# Substitutions in an antibody against a citrus TF-B3 domain protein

Target, a TF-B3 domain-containing protein from Citrus: MSSSRNLEEYSKVITASDAGDRLNVSSKRLDDGFFELPDGERPREVVAFDAKGELGPWILHLRIRPQGYRKPVISGDWLNFVREKNVQAGDTVVFFKEYYYDQATGREMPMRYKIGVKIEEIELFGKFHAVVR

Starting antibody Fv: VH: QVQLVQSGAEVRKPGASVTVSCKTSGYTFTRYSIVWVRQAPGQGLEWMGVIKPKDGKTYFAQKFKGRVTLTRDTSTSTVFMELSSLRSDDTAIYYCAREGYYYGSSSGEGNLGFWGQGTLVTVSS VL: DIVMTQSPLSLPVTPGEAASISCRSSQSSSNPFLLYNLDWYLQKPGQSPQLLIYLLLVRYTGVPHRFSGSGSGTEFTLKISRVEAEDVGVYYCMQNFGTFTFGQGTKVEIK

Structure prediction before any mutation:
Amino acid sequence: MSSSRNLEEYSKVITASDAGDRLNVSSKRLDDGFFELPDGERPREVVAFDAKGELGPWILHLRIRPQGYRKPVISGDWLNFVREKNVQAGDTVVFFKEYYYDQATGREMPMRYKIGVKIEEIELFGKFHAVVR
Amino acid sequence: QVQLVQSGAEVRKPGASVTVSCKTSGYTFTRYSIVWVRQAPGQGLEWMGVIKPKDGKTYFAQKFKGRVTLTRDTSTSTVFMELSSLRSDDTAIYYCAREGYYYGSSSGEGNLGFWGQGTLVTVSS
Amino acid sequence: DIVMTQSPLSLPVTPGEAASISCRSSQSSSNPFLLYNLDWYLQKPGQSPQLLIYLLLVRYTGVPHRFSGSGSGTEFTLKISRVEAEDVGVYYCMQNFGTFTFGQGTKVEIK
Repeated sequence: MSSSRNLEEYSKVITASDAGDRLNVSSKRLDDGFFELPDGERPREVVAFDAKGELGPWILHLRIRPQGYRKPVISGDWLNFVREKNVQAGDTVVFFKEYYYDQATGREMPMRYKIGVKIEEIELFGKFHAVVR
Repeated sequence: QVQLVQSGAEVRKPGASVTVSCKTSGYTFTRYSIVWVRQAPGQGLEWMGVIKPKDGKTYFAQKFKGRVTLTRDTSTSTVFMELSSLRSDDTAIYYCAREGYYYGSSSGEGNLGFWGQGTLVTVSS
Repeated sequence: DIVMTQSPLSLPVTPGEAASISCRSSQSSSNPFLLYNLDWYLQKPGQSPQLLIYLLLVRYTGVPHRFSGSGSGTEFTLKISRVEAEDVGVYYCMQNFGTFTFGQGTKVEIK
């Protein structure tokens, strides 16, 4: 019995600027470690898998703008994701961290990001979870 | 700068044991598992086992179960591989490598992205 | 136990030619998490292995764009669009399903 679990979510309501250029990401999610910080001025590649398993994956680039103020943006395949998922301003995009444990050994495999567009929320065990397309 | 530096070459007789060390630097030791892979002369890569330094949990390829022991010393950021009951066909280069994560940092991307330089272990009578 | 079978085992090439190496897994998975857990490694003569491609298709930092990975199910391919002299060595696929299974290796050499 193999299982995957999405342990953490980050969501954002998409602005027209996000849908047309680069995704601005909350600096809070850098501070709490949802996205690992880039090393220096180089963009971090974030391989994001389609939460529906139909499209992607998308190689996204996470960059922190320099000069002291931490203002992260995501580029790379971001606009491809927007186009392929028909993302509009006002839609909510959700990132998930997915963990997998190998049943035979109990070993935790390296984590992955998944991405989707929210269509609803459900409550399970006192927590709300995004249902995505 | 991530580095994995292994101990030097070893010569042993059949029936003995050998320990190879892998000293790590340039990253948080407890965040990443260390994988051991060997390569006999003229042969391919063969996985031996993996250790999670945070809690010391280990998993081994079936072929090596019972002969291989992996340990770590968090105070020195070092992993140790001991292979016992040596046979002549254990002559190989032994590598340590770091199991990475699939989300981006310049030092953490990929799977086995950082390898030690290898340690030759020769088993002969 | 998973067995990874590479072909060809030896691949002589002329510089500038394309090259293709295939890898077949003895085990498939319907788990979406595991579908992409296939890496490619190059071991140049006298060196430790180096990562080329991870997650089936993502080039590792610094790897030239002439290298690409593809595949699905149990069949995987590494392509080199224009082989250069520095590309000689032994190429290994590796599948990580909680254990680490290497193929036998494909020796690429200049003829």

HC and LC mark the antibody's heavy and light chain residues, numbered sequentially along each chain. All structures and outcomes here were computed, and none was measured.

The starting antibody covered target strands and adjoining loops. CDR-H3 and CDR-L3 met the stretch around target R107 and P110, CDR-L1 reached target Y100 and R112, and CDR-L2 lay over hydrophobic target V47, F49, P57 and I59. Each step was compared with the template, the best design so far, and its substitutions were kept only if it improved on that template.

## Step 1: LC F33I

LC F33, in CDR-L1, rested against target E98, Y100, M109 and R112, and its backbone hydrogen-bonded to R112. Isoleucine was predicted to weaken binding. No reliable pose emerged, but a branched chain probably covered this broad patch less well than a flat ring.

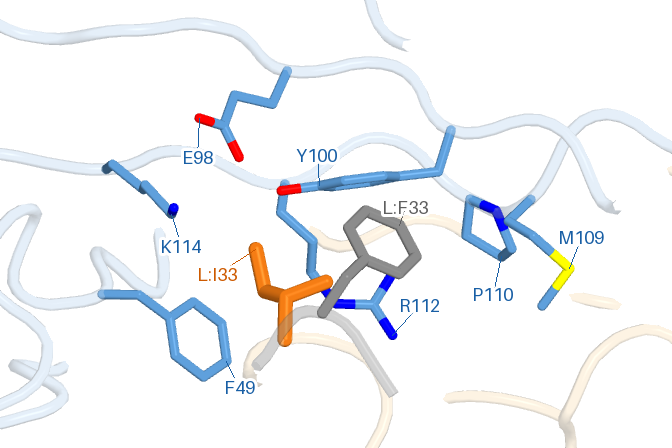
LC F33I near target Y100 and R112, with the old side chain gray, the new one orange and target residues blue. These views use one predicted model apiece and draw its polar contacts as dashes; some don't hold up in repeat predictions, and the text doesn't count them.

## Step 2: HC E99M

HC E99, in CDR-H3, formed a salt bridge with target R107 and touched P110. With methionine, predicted binding was far weaker and the pose uncertain. Losing the charge that paired with the arginine was the likely cause.

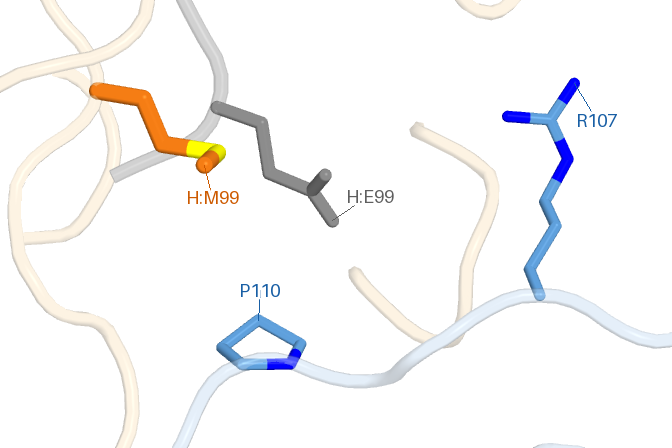
HC E99M near target R107 and P110.

## Step 3: HC Y103V

HC Y103, also in CDR-H3, lay against target E36, M111 and Y113. Valine was predicted to diminish binding. The complex could not be modelled dependably, leaving the reason open.

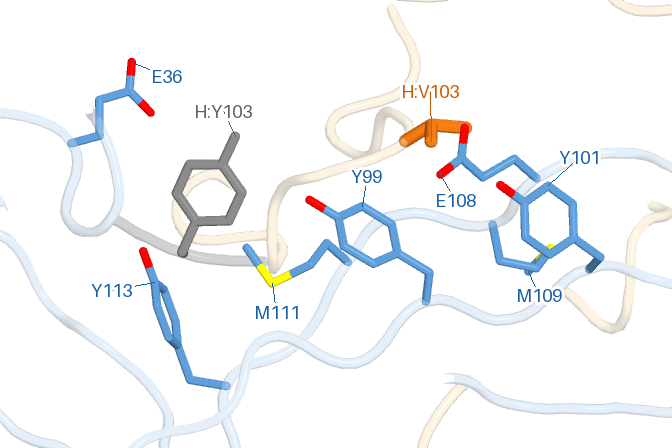
HC Y103V, laid onto the template's pose, near target E36, M111 and Y113.

## Step 4: LC F33G

Glycine removed the ring that had touched target E98, Y100, M109 and R112. This was predicted to destabilize the complex greatly, and no clear pose remained. Lost packing and a looser loop could both have contributed.

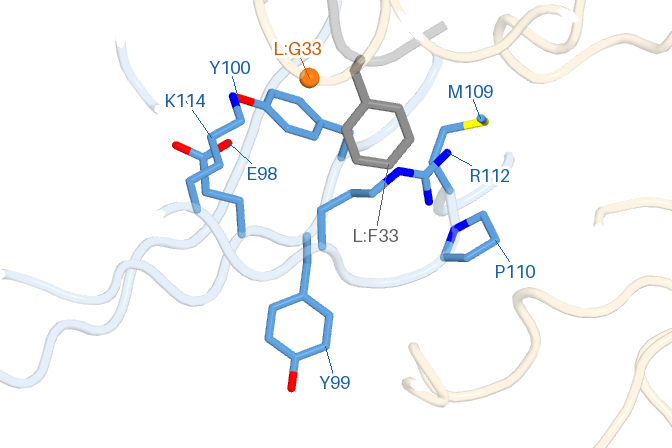
LC F33G near target Y100, M109 and R112.

## Step 5: HC E99Y and LC N37Y/F100Y

HC E99 paired with target R107, LC F100 leaned on the same arginine, and LC N37 grazed target M109. Predicted binding was much weaker with three tyrosines. The pose was unresolved, and although the lost salt bridge was a suspect, either LC substitution could also have hurt.

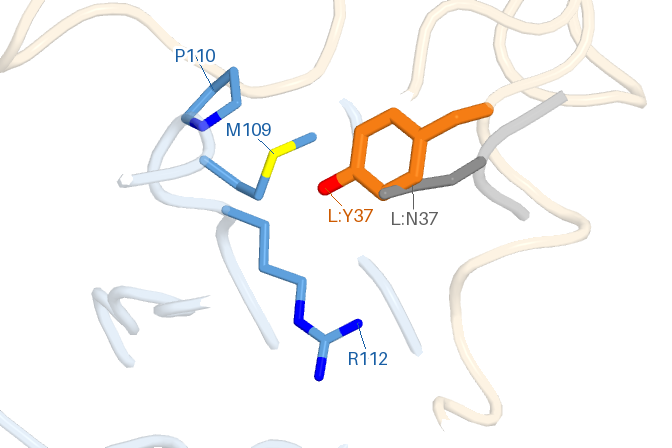
LC N37Y near target M109, P110 and R112.

## Step 6: HC S106A and LC L34I/Y54M

LC L34 contacted target Y100. HC S106 only brushed target D39, as framework LC Y54 did target E45 and V47. Together the substitutions were predicted to weaken binding. Without a trustworthy pose, the contacts offered no explanation.

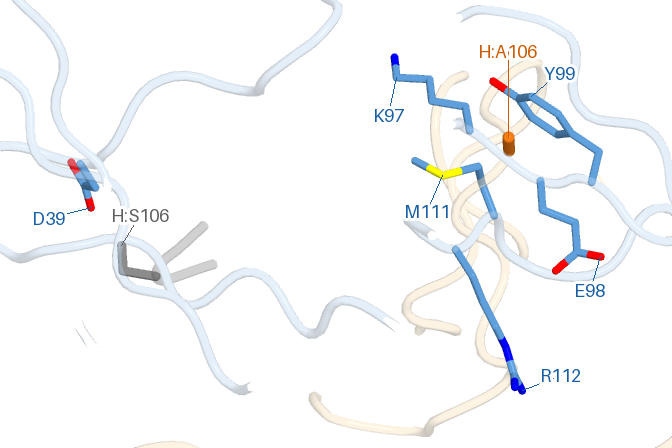
HC S106A, laid onto the template's pose, near target D39, K97 and M111.

## Step 7: HC Y32F/Y102W and LC V58Y

HC Y32 had no lasting target contact, HC Y102 sat on target P110, and LC V58 met target V47 and I59. The combination was predicted to diminish binding sharply. Two larger side chains may have crowded the interface, but the pose was too uncertain to tell.

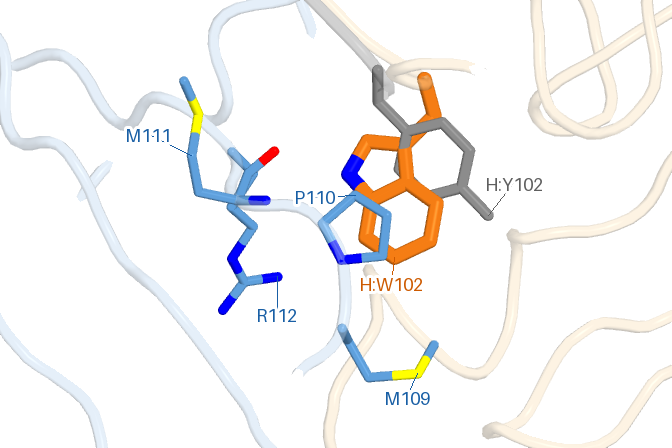
HC Y102W near target P110 and M111.

## Step 8: HC E99I and LC N31K/Y36I

HC E99 held target R107, while in CDR-L1, LC N31 touched target Y100 and LC Y36 covered target F49 and P57. Predicted binding was far weaker, with no dependable pose. Every replacement of HC E99 had fared badly, though here a new positive charge and a lost ring could share the blame.

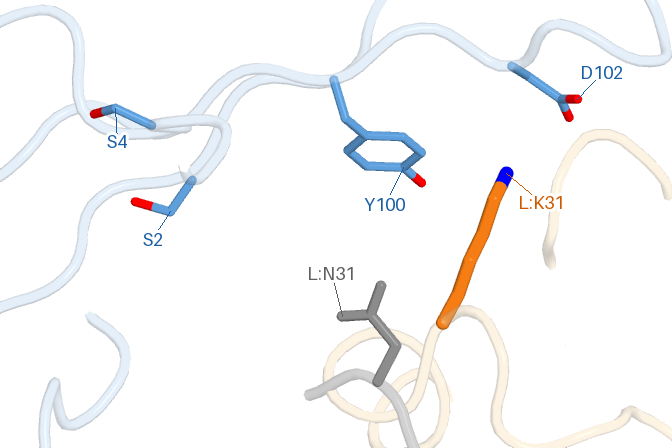
LC N31K near target Y100 and D102.

## Step 9: HC Y103D

Aspartate replaced the ring lying against target E36, M111 and Y113. Predicted binding was essentially unchanged, so the template stayed. HC D103 made no persistent contact, but the HC G104 backbone gained a hydrogen bond to target K97, perhaps compensating. The ring thus appeared dispensable, and its loss alone could not explain the valine result.

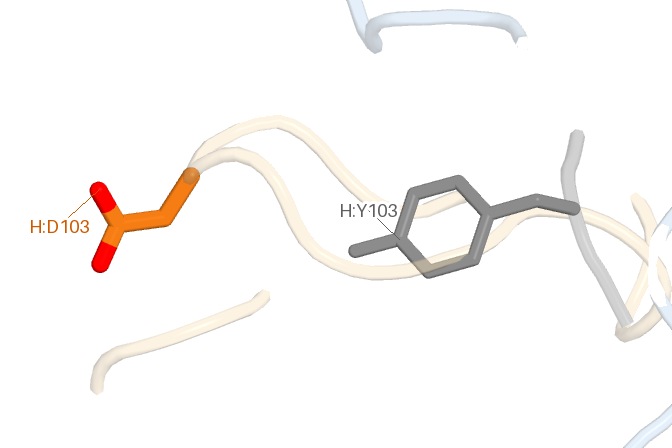
HC Y103D, with the template laid onto the new pose and no target residue close enough to draw.

## Step 10: HC Y59D

HC Y59, in CDR-H2, rested on target T105 and R107. Aspartate was predicted to destabilize the complex severely. No credible pose was found, but a short acid evidently could not replace the ring's packing, even near an arginine.

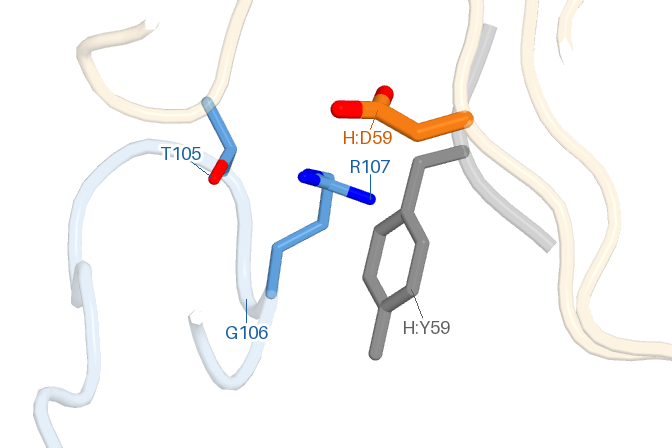
HC Y59D near target T105 and R107.

## Step 11: HC Y32H/Y101F and LC F100G

HC Y32 lacked a stable contact, HC Y101 touched target P110, and LC F100, in CDR-L3, lay against target R107. The trio was predicted to weaken binding greatly and left the pose undefined. Stripping a ring from beside the arginine was a plausible cause, though untested alone.

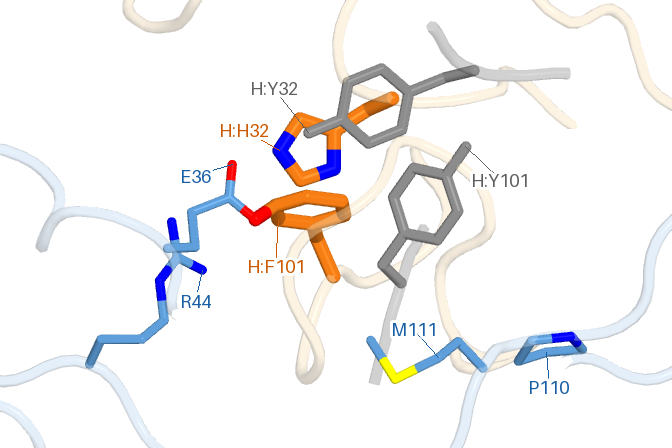
HC Y32H/Y101F near target E36, P110 and M111.

## Step 12: LC N31D/F33Y

Both original residues touched target Y100, and LC F33 also reached target E98, M109 and R112. The pair was predicted to strengthen binding and became the template.

LC D31 formed a salt bridge with target R5 and a hydrogen bond with target Y100. LC Y33 stayed against target Y100 and R112, retaining the backbone hydrogen bond. Adding a complementary charge while preserving the ring probably helped, although the two effects were not separated.

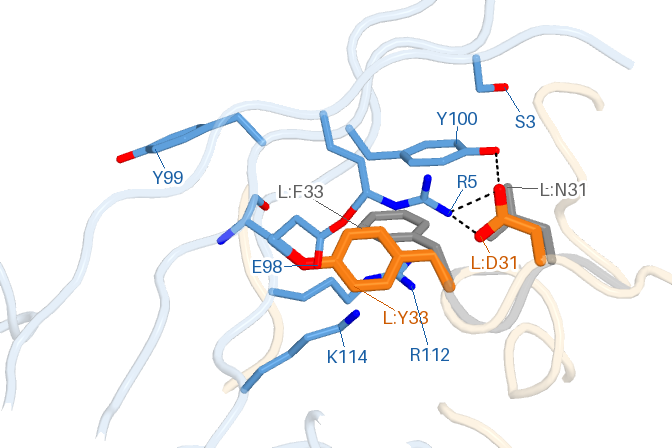
LC N31D/F33Y near target R5, Y100 and R112.

## Step 13: LC L35R

LC L35, in CDR-L1, had no consistent target contact. Arginine was predicted to boost binding and joined the template. It merely grazed target G53, too little to explain the gain.

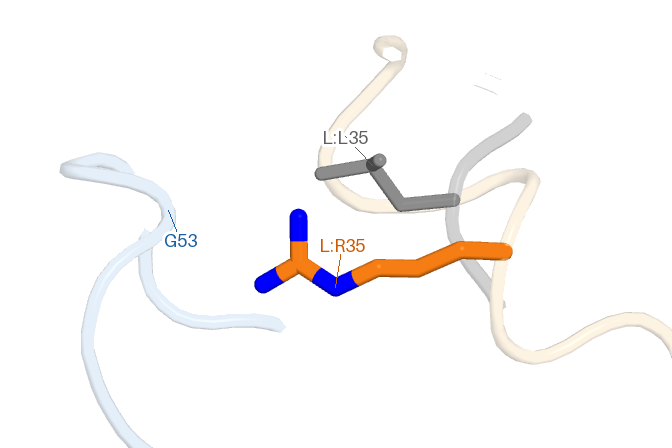
LC L35R near target G53.

## Step 14: LC F97G/T99P

In CDR-L3, LC F97 lightly touched target D102 and M109, and LC T99 brushed target T105. Predicted binding was much weaker with glycine and proline. LC G97 kept the faint contacts and LC P99 settled against target T105, so the cost may have lain in the loop's own shape or flexibility.

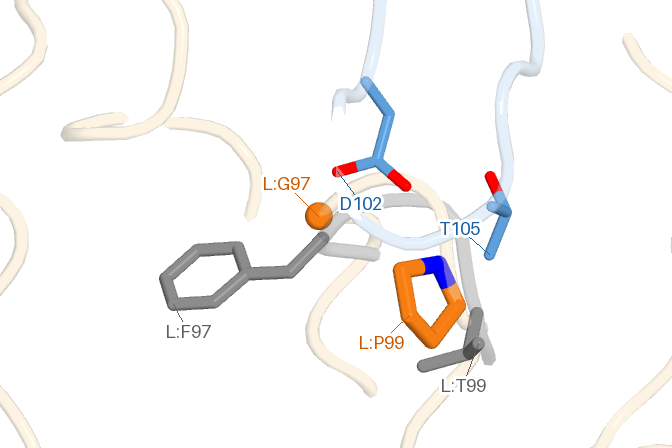
LC F97G/T99P near target D102 and T105.

## Step 15: LC G98T

The backbone of LC G98 hydrogen-bonded to target R107. Threonine was predicted to destabilize the complex. Yet it kept that bond, added one to target D102, and contacted target M109. The contacts did not explain the loss, though the loop may favor a backbone geometry that glycine adopts more easily.

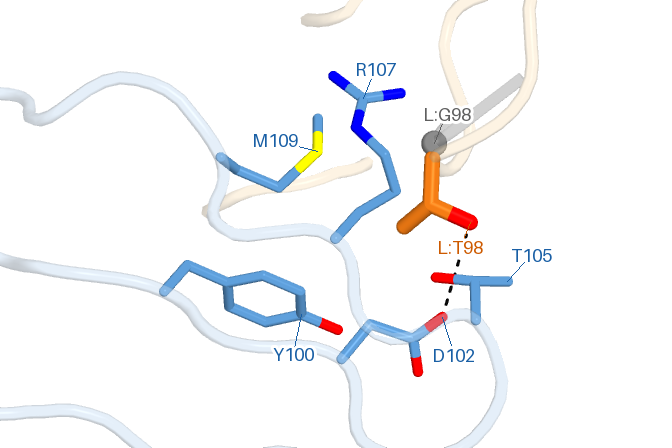
LC G98T near target D102, R107 and M109.

## Step 16: LC Y33I/N96T

In this template, LC Y33 rested on target R112 and LC N96 hydrogen-bonded to target R107. The pair was predicted to diminish binding. LC I33 touched target F49, R112 and K114, while LC T96 lost the hydrogen bond and only skimmed target M109. Either could have been responsible, and the result fitted step 1's apparent preference for a ring.

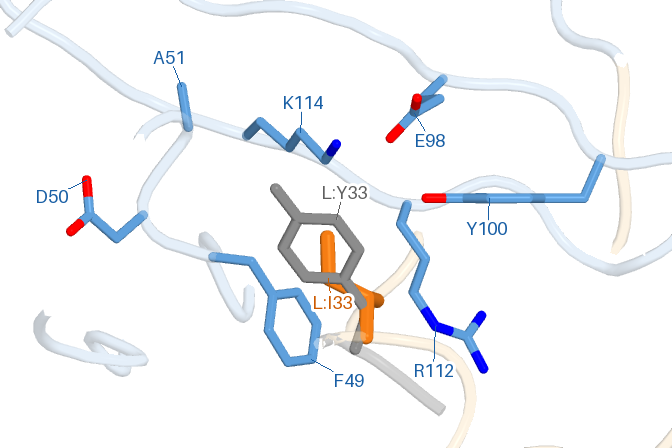
LC Y33I near target F49, R112 and K114.

## Step 17: HC Y101T/S106G and LC L55W

HC Y101 now shared a backbone hydrogen bond with target M111, HC S106 skirted target R42 through E45, and LC L55 contacted target V47 and F49. The three substitutions were predicted to stabilize the complex and were kept.

The pose shifted. LC W55 retained both contacts and reached target R112. HC T101 preserved the backbone bond, HC G106 brushed target M111 and Y113, and HC Y102 gained contact with target E108. Tryptophan's broad face plausibly suited the hydrophobic patch, but a rearranged CDR-H3 could have mattered as much.

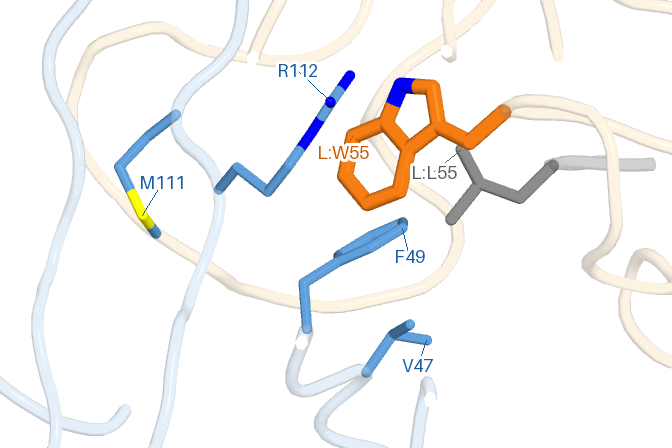
LC L55W near target V47, F49 and R112.

## The final design

The best design carried HC Y101T/S106G and LC N31D/F33Y/L35R/L55W. Its predicted binding was far stronger than the starting antibody's, and its interface was modelled with confidence.

Final sequences: VH: QVQLVQSGAEVRKPGASVTVSCKTSGYTFTRYSIVWVRQAPGQGLEWMGVIKPKDGKTYFAQKFKGRVTLTRDTSTSTVFMELSSLRSDDTAIYYCAREGTYYGSGSGEGNLGFWGQGTLVTVSS VL: DIVMTQSPLSLPVTPGEAASISCRSSQSSSDPYLRYNLDWYLQKPGQSPQLLIYWLLVRYTGVPHRFSGSGSGTEFTLKISRVEAEDVGVYYCMQNFGTFTFGQGTKVEIK

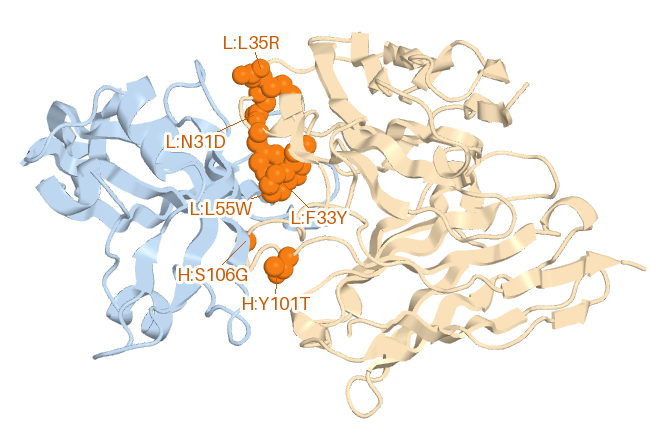
The final complex, with the target pale blue, the antibody pale orange and substituted side chains as orange spheres.

## What this target wants from a binder

Around target R107, the predictions favored an acid at HC 99, tyrosine at HC 59 beside target T105, and glycine at LC 98. LC F100 also stayed against this arginine.

Against target Y100 and R112, they favored an aromatic ring at LC 33. The best design added an acid at LC 31 for target R5, and covered target V47 and F49 with tryptophan at LC 55, although both arrived with other substitutions. Arginine at LC 35 was favored for unclear reasons, and HC 101 and HC 103 could each do without a ring.

The predictions argued against neutralizing HC E99, replacing the ring at LC 33 with isoleucine or glycine, putting aspartate at HC 59 or valine at HC 103, and disturbing CDR-L3, where even added contacts came with weaker predicted binding.